The target is the cobalamin biosynthesis protein CbiX from Myxococcia, possibly a single domain of it.

Target sequence: MRRPRPGAPGSGQHRVKRAILLVDHGSRRAEANAQLGALAERVRLRRPEVVVELAHLELVEPTLTQGIEACVEAGAEEIAVVPYFLGPGRHTQEDIPRQIDDARARHPGVVFRIGEPLGLHDRLIDALLERADEAS

Starting binder sequence: NREAEEEFAEEVFENIRELVRNMYEGFLARGLSPEEARDIVKRHIKRRLRNLALIFEDPEIMEELERKVDELLDQLR

Co-folded model of the target and the binder:
């Protein structure tokens, strides 16, 4: 059983405030946009110390710029931009990197990292196989 | 179903409570006034609540979550 501890010597040092920015395409269907929000909630429950924001590239707010500014406003010093896309495409190879380059210029003190799309991640393959097994 | 949503809402509220405390105390430690810190935290949490309202099916569960969060935010000076 762990007890919370007050700051130890050295724990008064600044810790890097990290954020995850989840990005999808955006949709005219409200339930699709709500799914990104539900995903964000599940990420927050697993990483309670990390700021989690979401953004949509098109059609709905928050936009990618708005999501980035929300992360910075919350105090983030390192932002992992995670595309919620199954594979590579114009958005993941061009649009997101370009907008993040613009953000680096606006926030030179913030470290931006861009994650790969989910693609052929082993855990995605596992999930796919589970879905196939559950199909009835 | 309602039971699963109630459990999820409780987990979400506890997560919000911890985030609110950490953000607020962190901003105060960075030198923001209590008013500035409170305003930023409220904006962040209110944005999250709008998204949460889109994913809960039972409006009573969402209303109770909002009430508890509002009380939590009002306890910030």
């Amino acid at each position: 059983m762990r007890r919370p501890r007050p700051g130890a010597p050295g724990s008064g040092q600044h810790r890097v405030k990290r954020a995850i920015l989840l990005v999808d395409h955006g949709s005219r269907r409200a339930e699709a946009n709500a799914q990104l929000g539900a995903l964000a909630e599940r990420v927050r429950l697993r990483r309670p110390e990390v700021v989690v924001e979401l953004a949509h590239l098109e059609l709905v707010e928050p936009t990618l710029t708005q999501g980035i500014e929300a992360c910075v406003e919350a105090g983030a010093e390192e932002i992992a931009v995670v595309p919620y896309f199954l594979g590579p495409g114009r958005h993941t190879q061009e649009d997101i990197p370009r907008q993040i380059d613009d953000a680096r210029a606006r926030h030179p003190g913030v470290v931006f990292r861009i994650g790969e799309p989910l693609g052929l991640h082993d855990r995605l393959i596992d999930a796919l196989l589970e879905r196939a097994d559950e199909a009835s | 179903n309602r039971e699963a949503e109630e459990e999820f809402a409780e987990e979400v509220f506890e997560n919000i409570r911890e985030l609110v405390r950490n953000m607020y105390e962190g901003f105060l430690a960075r030198g923001l006034s209590p008013e500035e810190a409170r305003d930023i935290v409220k904006r962040h949490i209110k944005r999250r609540l709008r998204n949460l309202a889109l994913i809960f099916e039972d409006p009573e569960i969402m209303e109770e979550l909002e009430r508890k969060v509002d009380e939590l935010l009002d306890q910030l000076r």

Every structure and every change in binding described here is computed, not measured.

## Step 1: F8Y

Problem: Is the binder mutation F8Y a predicted upgrade or downgrade for binding?

Solution: A downgrade. F8, in the binder's first helix, lies against target E41 and L45, while tyrosine keeps only L45. The added hydroxyl may suit this spot less well than a bare ring.

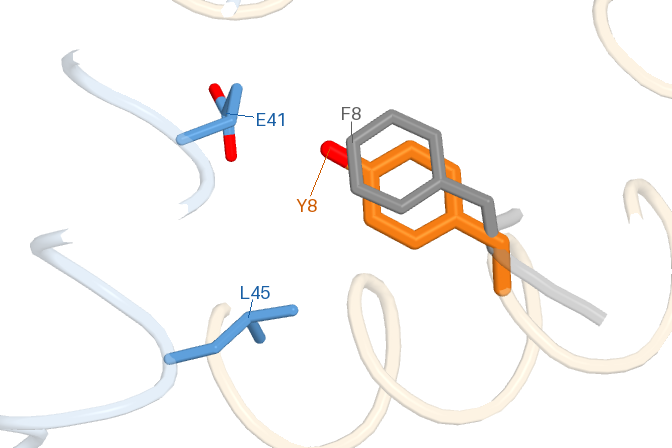
F8Y beside target E41 and L45, with the old side chain gray, the new one orange and target residues blue. Here and below, any dashes link polar atoms that lie close in one sampled model; the discussion ignores those that don't recur across predictions.

## Step 2: I40R

Problem: Characterise the predicted effect of I40R on binding.

Solution: Favourable: binding improves. I40, in the second helix, rests against target E73. Arginine keeps that contact and adds a hydrogen bond to the E73 backbone, which plausibly explains the gain. I40R is carried forward.

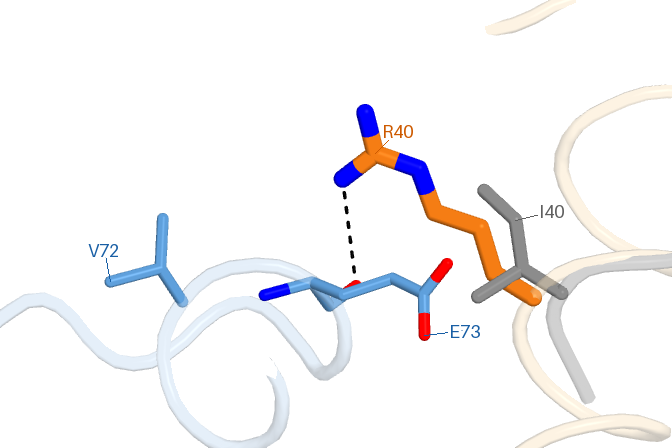
I40R with target V72 and E73.

## Step 3: F8L and R43K

Problem: If built, would the F8L, R43K variant be expected to beat the best design so far?

Solution: Probably not; it falls far short, with no reliable placement on the target. F8 had covered target E41 and L45, and R43 had formed a salt bridge with target E73. Both replacements are smaller, but their effects cannot be separated.

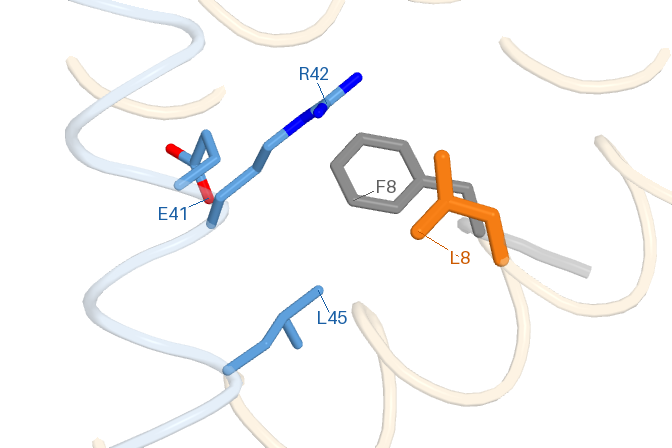
F8L with target E41, R42 and L45.

## Step 4: F27G

Problem: Does F27G upgrade or downgrade predicted binding?

Solution: It is a large downgrade, and the binder's position becomes uncertain. The F27 ring, on the first helix, had covered target A74 and G75. Glycine removes that nonpolar surface and may also loosen the helix.

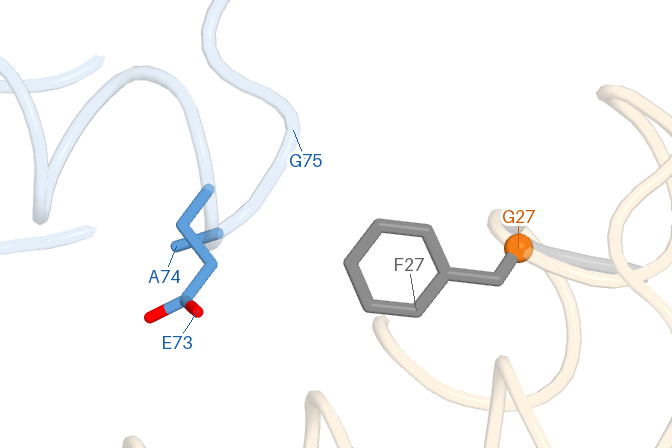
F27G laid onto the earlier design's pose, with target E73, A74 and G75.

## Step 5: R30Q and H44I

Problem: What do R30Q and H44I together do to modelled binding?

Solution: Binding suffers. R30 had hydrogen-bonded to the backbone of target G75 and paired with target E77; glutamine makes no lasting contact. Isoleucine at 44 touches target E73 and A74 but loses histidine's hydrogen bond to target E53. The binder also shifts, and either mutation could be responsible.

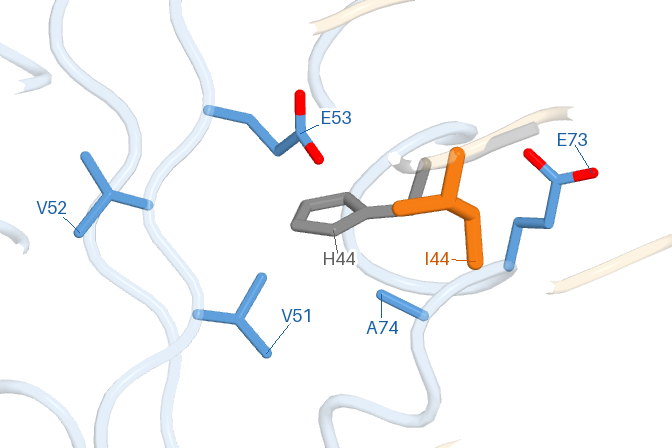
H44I with target V51, V52, E53, E73 and A74.

## Step 6: N15S, L19M and R47E

Problem: Would a binder with N15S, L19M and R47E be expected to outdo the best design so far?

Solution: Probably not; it does far worse, with no dependable bound arrangement. N15 had hydrogen-bonded to the backbone of target R44, L19 had grazed target P48, and R47 had formed salt bridges with target E53 and E73. Charge reversal beside those glutamates is a suspect, though this step cannot isolate it.

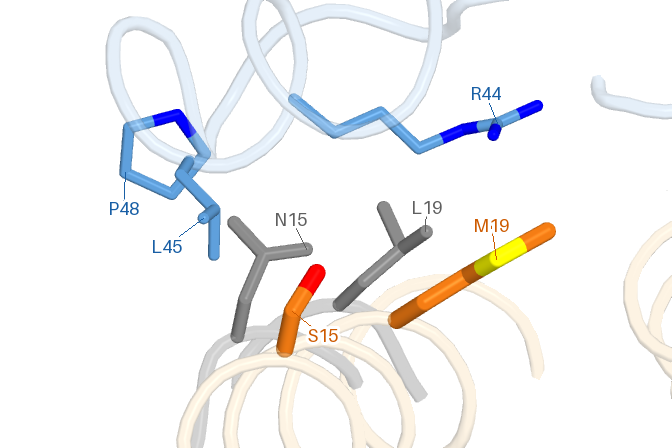
N15S and L19M with target R44, L45 and P48.

## Step 7: N15I and L52H

Problem: In the prediction, is the N15I, L52H variant an upgrade or a downgrade?

Solution: A large downgrade, with no trustworthy docking. Isoleucine cannot make N15's side-chain hydrogen bond to target R44, and histidine puts a polar ring where L52 leaned on target E41. Either or both may matter.

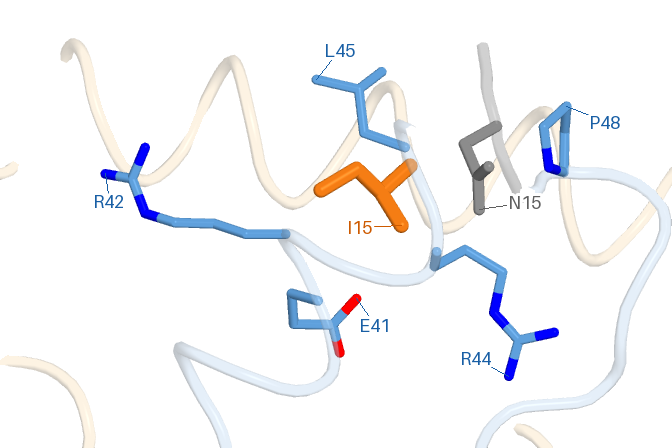
N15I with target E41, R42, R44, L45 and P48.

## Step 8: N1S, N15S and E18I

Problem: Characterise the computed effect of combining N1S, N15S and E18I.

Solution: Favourable: binding improves. Position 1 stays out of the interface. S15 gives up the hydrogen bond to target R44 and touches target P48. E18 had no stable partner, whereas I18 lies against target P48 and E49. Binder L19 now meets target V51, and binder N22 hydrogen-bonds to target K17.

Trading an acid near target E49 for a nonpolar side chain plausibly helps, but credit belongs to the group. All three are kept.

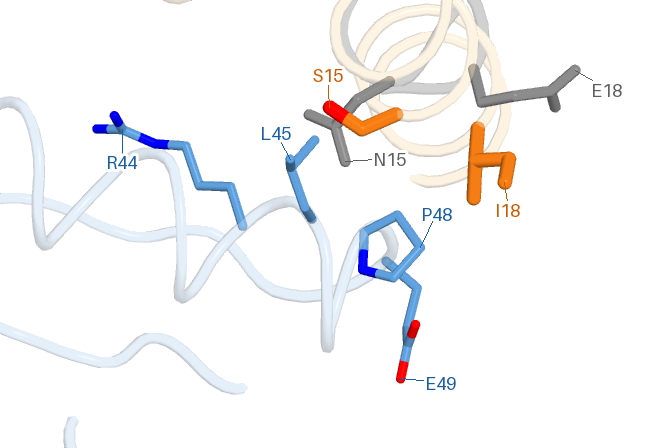
N15S and E18I with target R44, L45, P48 and E49.

## Step 9: R48K

Problem: Would R48K be expected to bind better than the best design so far?

Solution: Probably not; it is far behind, and its placement is unreliable. R48, on the second helix, forms a salt bridge with target E41 and lies against target R44 despite their like charges. Lysine retains the charge, so arginine's reach and flat guanidinium group seem to matter.

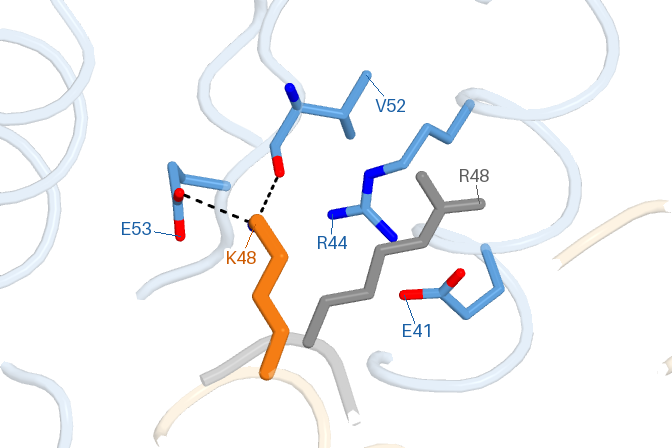
R48K with target E41, R44, V52 and E53.

## Step 10: L19Y

Problem: For predicted binding, is L19Y an upgrade or a downgrade?

Solution: A large downgrade. Tyrosine keeps leucine's contact with target V51 and even hydrogen-bonds to the backbone of target V52. However, binder I18, N22 and F27 lose contacts with target E49, K17 and G75, respectively. The ring may be unsettling the first helix's fit.

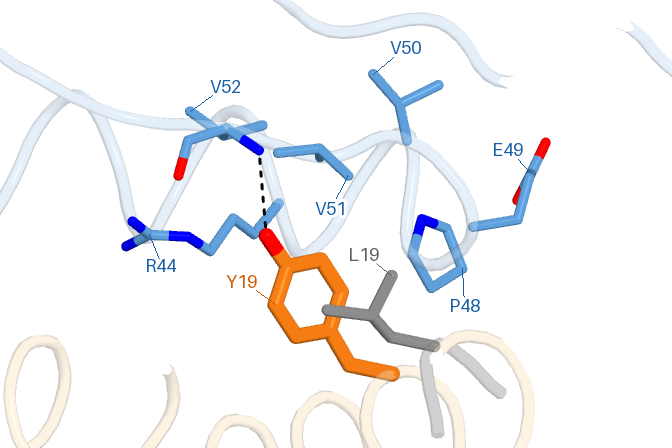
L19Y with target R44, P48, E49, V50, V51 and V52.

## Step 11: R47E

Problem: How does R47E alone affect modelled binding?

Solution: Unfavourably: binding suffers. Arginine's salt bridges to target E53 and E73 disappear, and glutamate finds no partner. This acidic patch appears to want a positive charge opposite it.

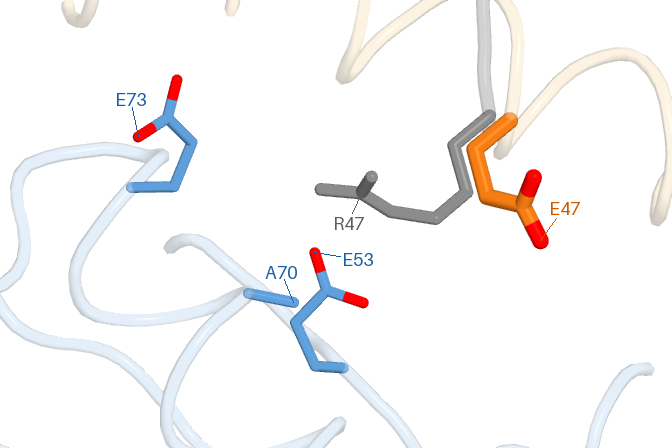
R47E with target E53, A70 and E73.

## Step 12: N51Q and L54A

Problem: If made, would the N51Q, L54A variant be expected to beat the best design so far?

Solution: Most likely, yes. Neither original residue held on to the target. The longer Q51 hydrogen-bonds to target R44 and touches target L54, while binder A54 just brushes target A34. Binder V12 also gains contact with target E41. Glutamine's reach is a plausible cause, though it is not tested alone. Both mutations stay.

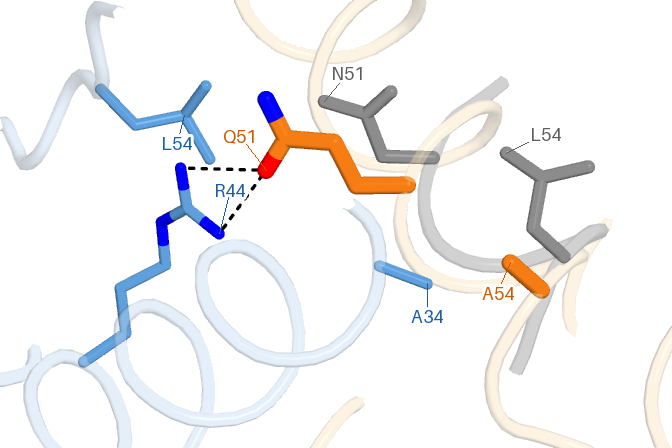
N51Q and L54A with target A34, R44 and L54.

## Step 13: H44Y

Problem: Is H44Y a computed upgrade or downgrade for binding?

Solution: A downgrade. Like histidine, tyrosine hydrogen-bonds to target E53 and touches target A74, so its own contacts do not explain the result. Elsewhere, binder R43 loses its salt bridge to target E73 and binder M23 leaves target V51, perhaps because the larger ring disturbs the fit.

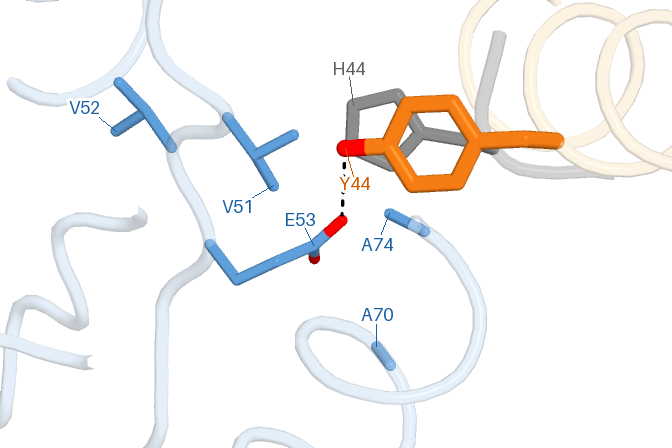
H44Y with target V51, V52, E53, A70 and A74.

## Step 14: L19I and R48W

Problem: Characterise the predicted effect of L19I with R48W.

Solution: Strongly unfavourable. I19 keeps target V51 and adds target E49, but binder I18 and N22 lose their hold on target E49 and K17. Tryptophan replaces R48's salt bridge to target E41 with a hydrogen bond. The loss fits a preference for arginine there, without clearing L19I.

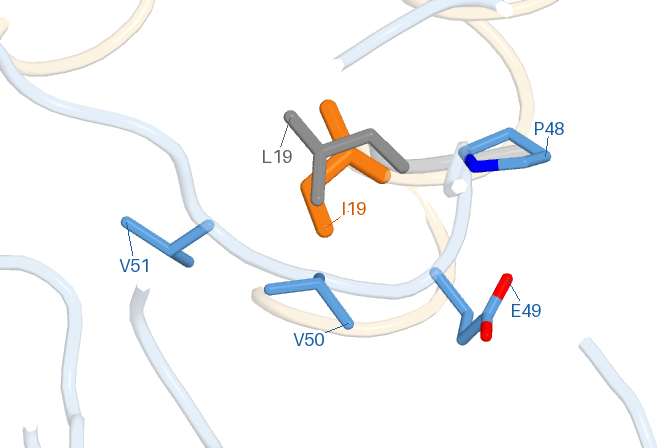
L19I with target P48, E49, V50 and V51.

## Step 15: S15F, G26F and F27M

Problem: Would S15F, G26F and F27M together be expected to surpass the best design so far?

Solution: Probably not; the variant falls far short and has no credible binding position. S15 had skimmed target R44, L45 and P48, and G26 target K17, so large rings may crowd both sites. Methionine also removes the ring covering target A74 and G75. The blame cannot be divided.

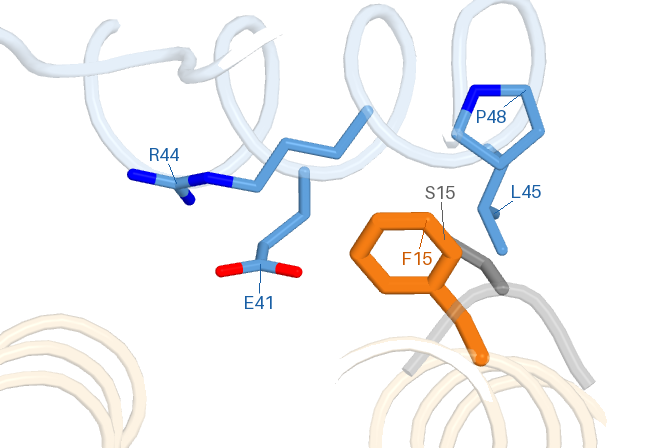
S15F with target E41, R44, L45 and P48.

## Step 16: I18Q and H44V

Problem: Do I18Q and H44V make a predicted upgrade or downgrade?

Solution: A downgrade. Q18 keeps target P48 but loses target E49, and V44 keeps target A74 but loses the hydrogen bond to target E53. Binder L19 and M23 both leave target V51. Either mutation could account for the decline.

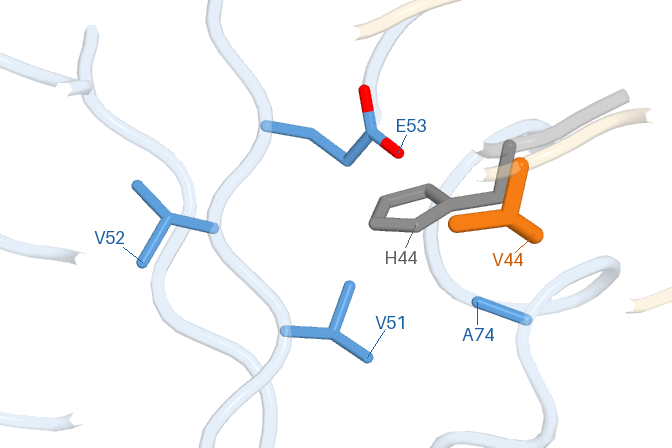
H44V with target V51, V52, E53 and A74.

## What the target wants

The best design overall comes from step 12 and carries N1S, N15S, E18I, I40R, N51Q and L54A. It is predicted to bind far better than the starting binder, with a confidently modelled interface.

Final binder sequence: SREAEEEFAEEVFESIRILVRNMYEGFLARGLSPEEARDRVKRHIKRRLRQLAAIFEDPEIMEELERKVDELLDQLR

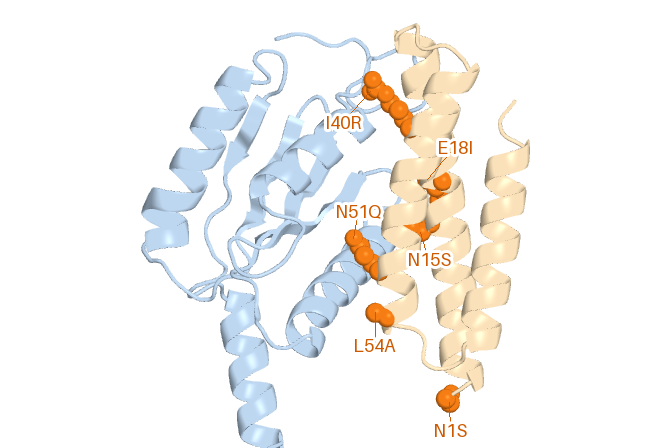
The final complex, with the target pale blue, the binder pale orange and side chains that differ from the start as orange spheres.

Along the binder's first helix, the predictions favor mostly nonpolar side chains: F8 against target E41 and L45, I18 against target P48 and E49, L19 against target V51, and F27 over target A74 and G75. Binder N22 and R30 add hydrogen bonds to target K17 and G75.

Along the second helix, they favor arginines facing the target's glutamates: R40 at the backbone of E73, R43 at its side chain, R47 between E53 and E73, and R48 at E41. Binder H44 offers target E53 a compact polar partner, and binder Q51 reaches target R44.

The predictions argue against tyrosine at binder positions 8, 19 and 44, glycine at 27, an acid at 47 and lysine at 48. Keeping a charge or adding a hydrogen bond is not enough in these models; the side chain apparently must also let its neighbours keep their contacts.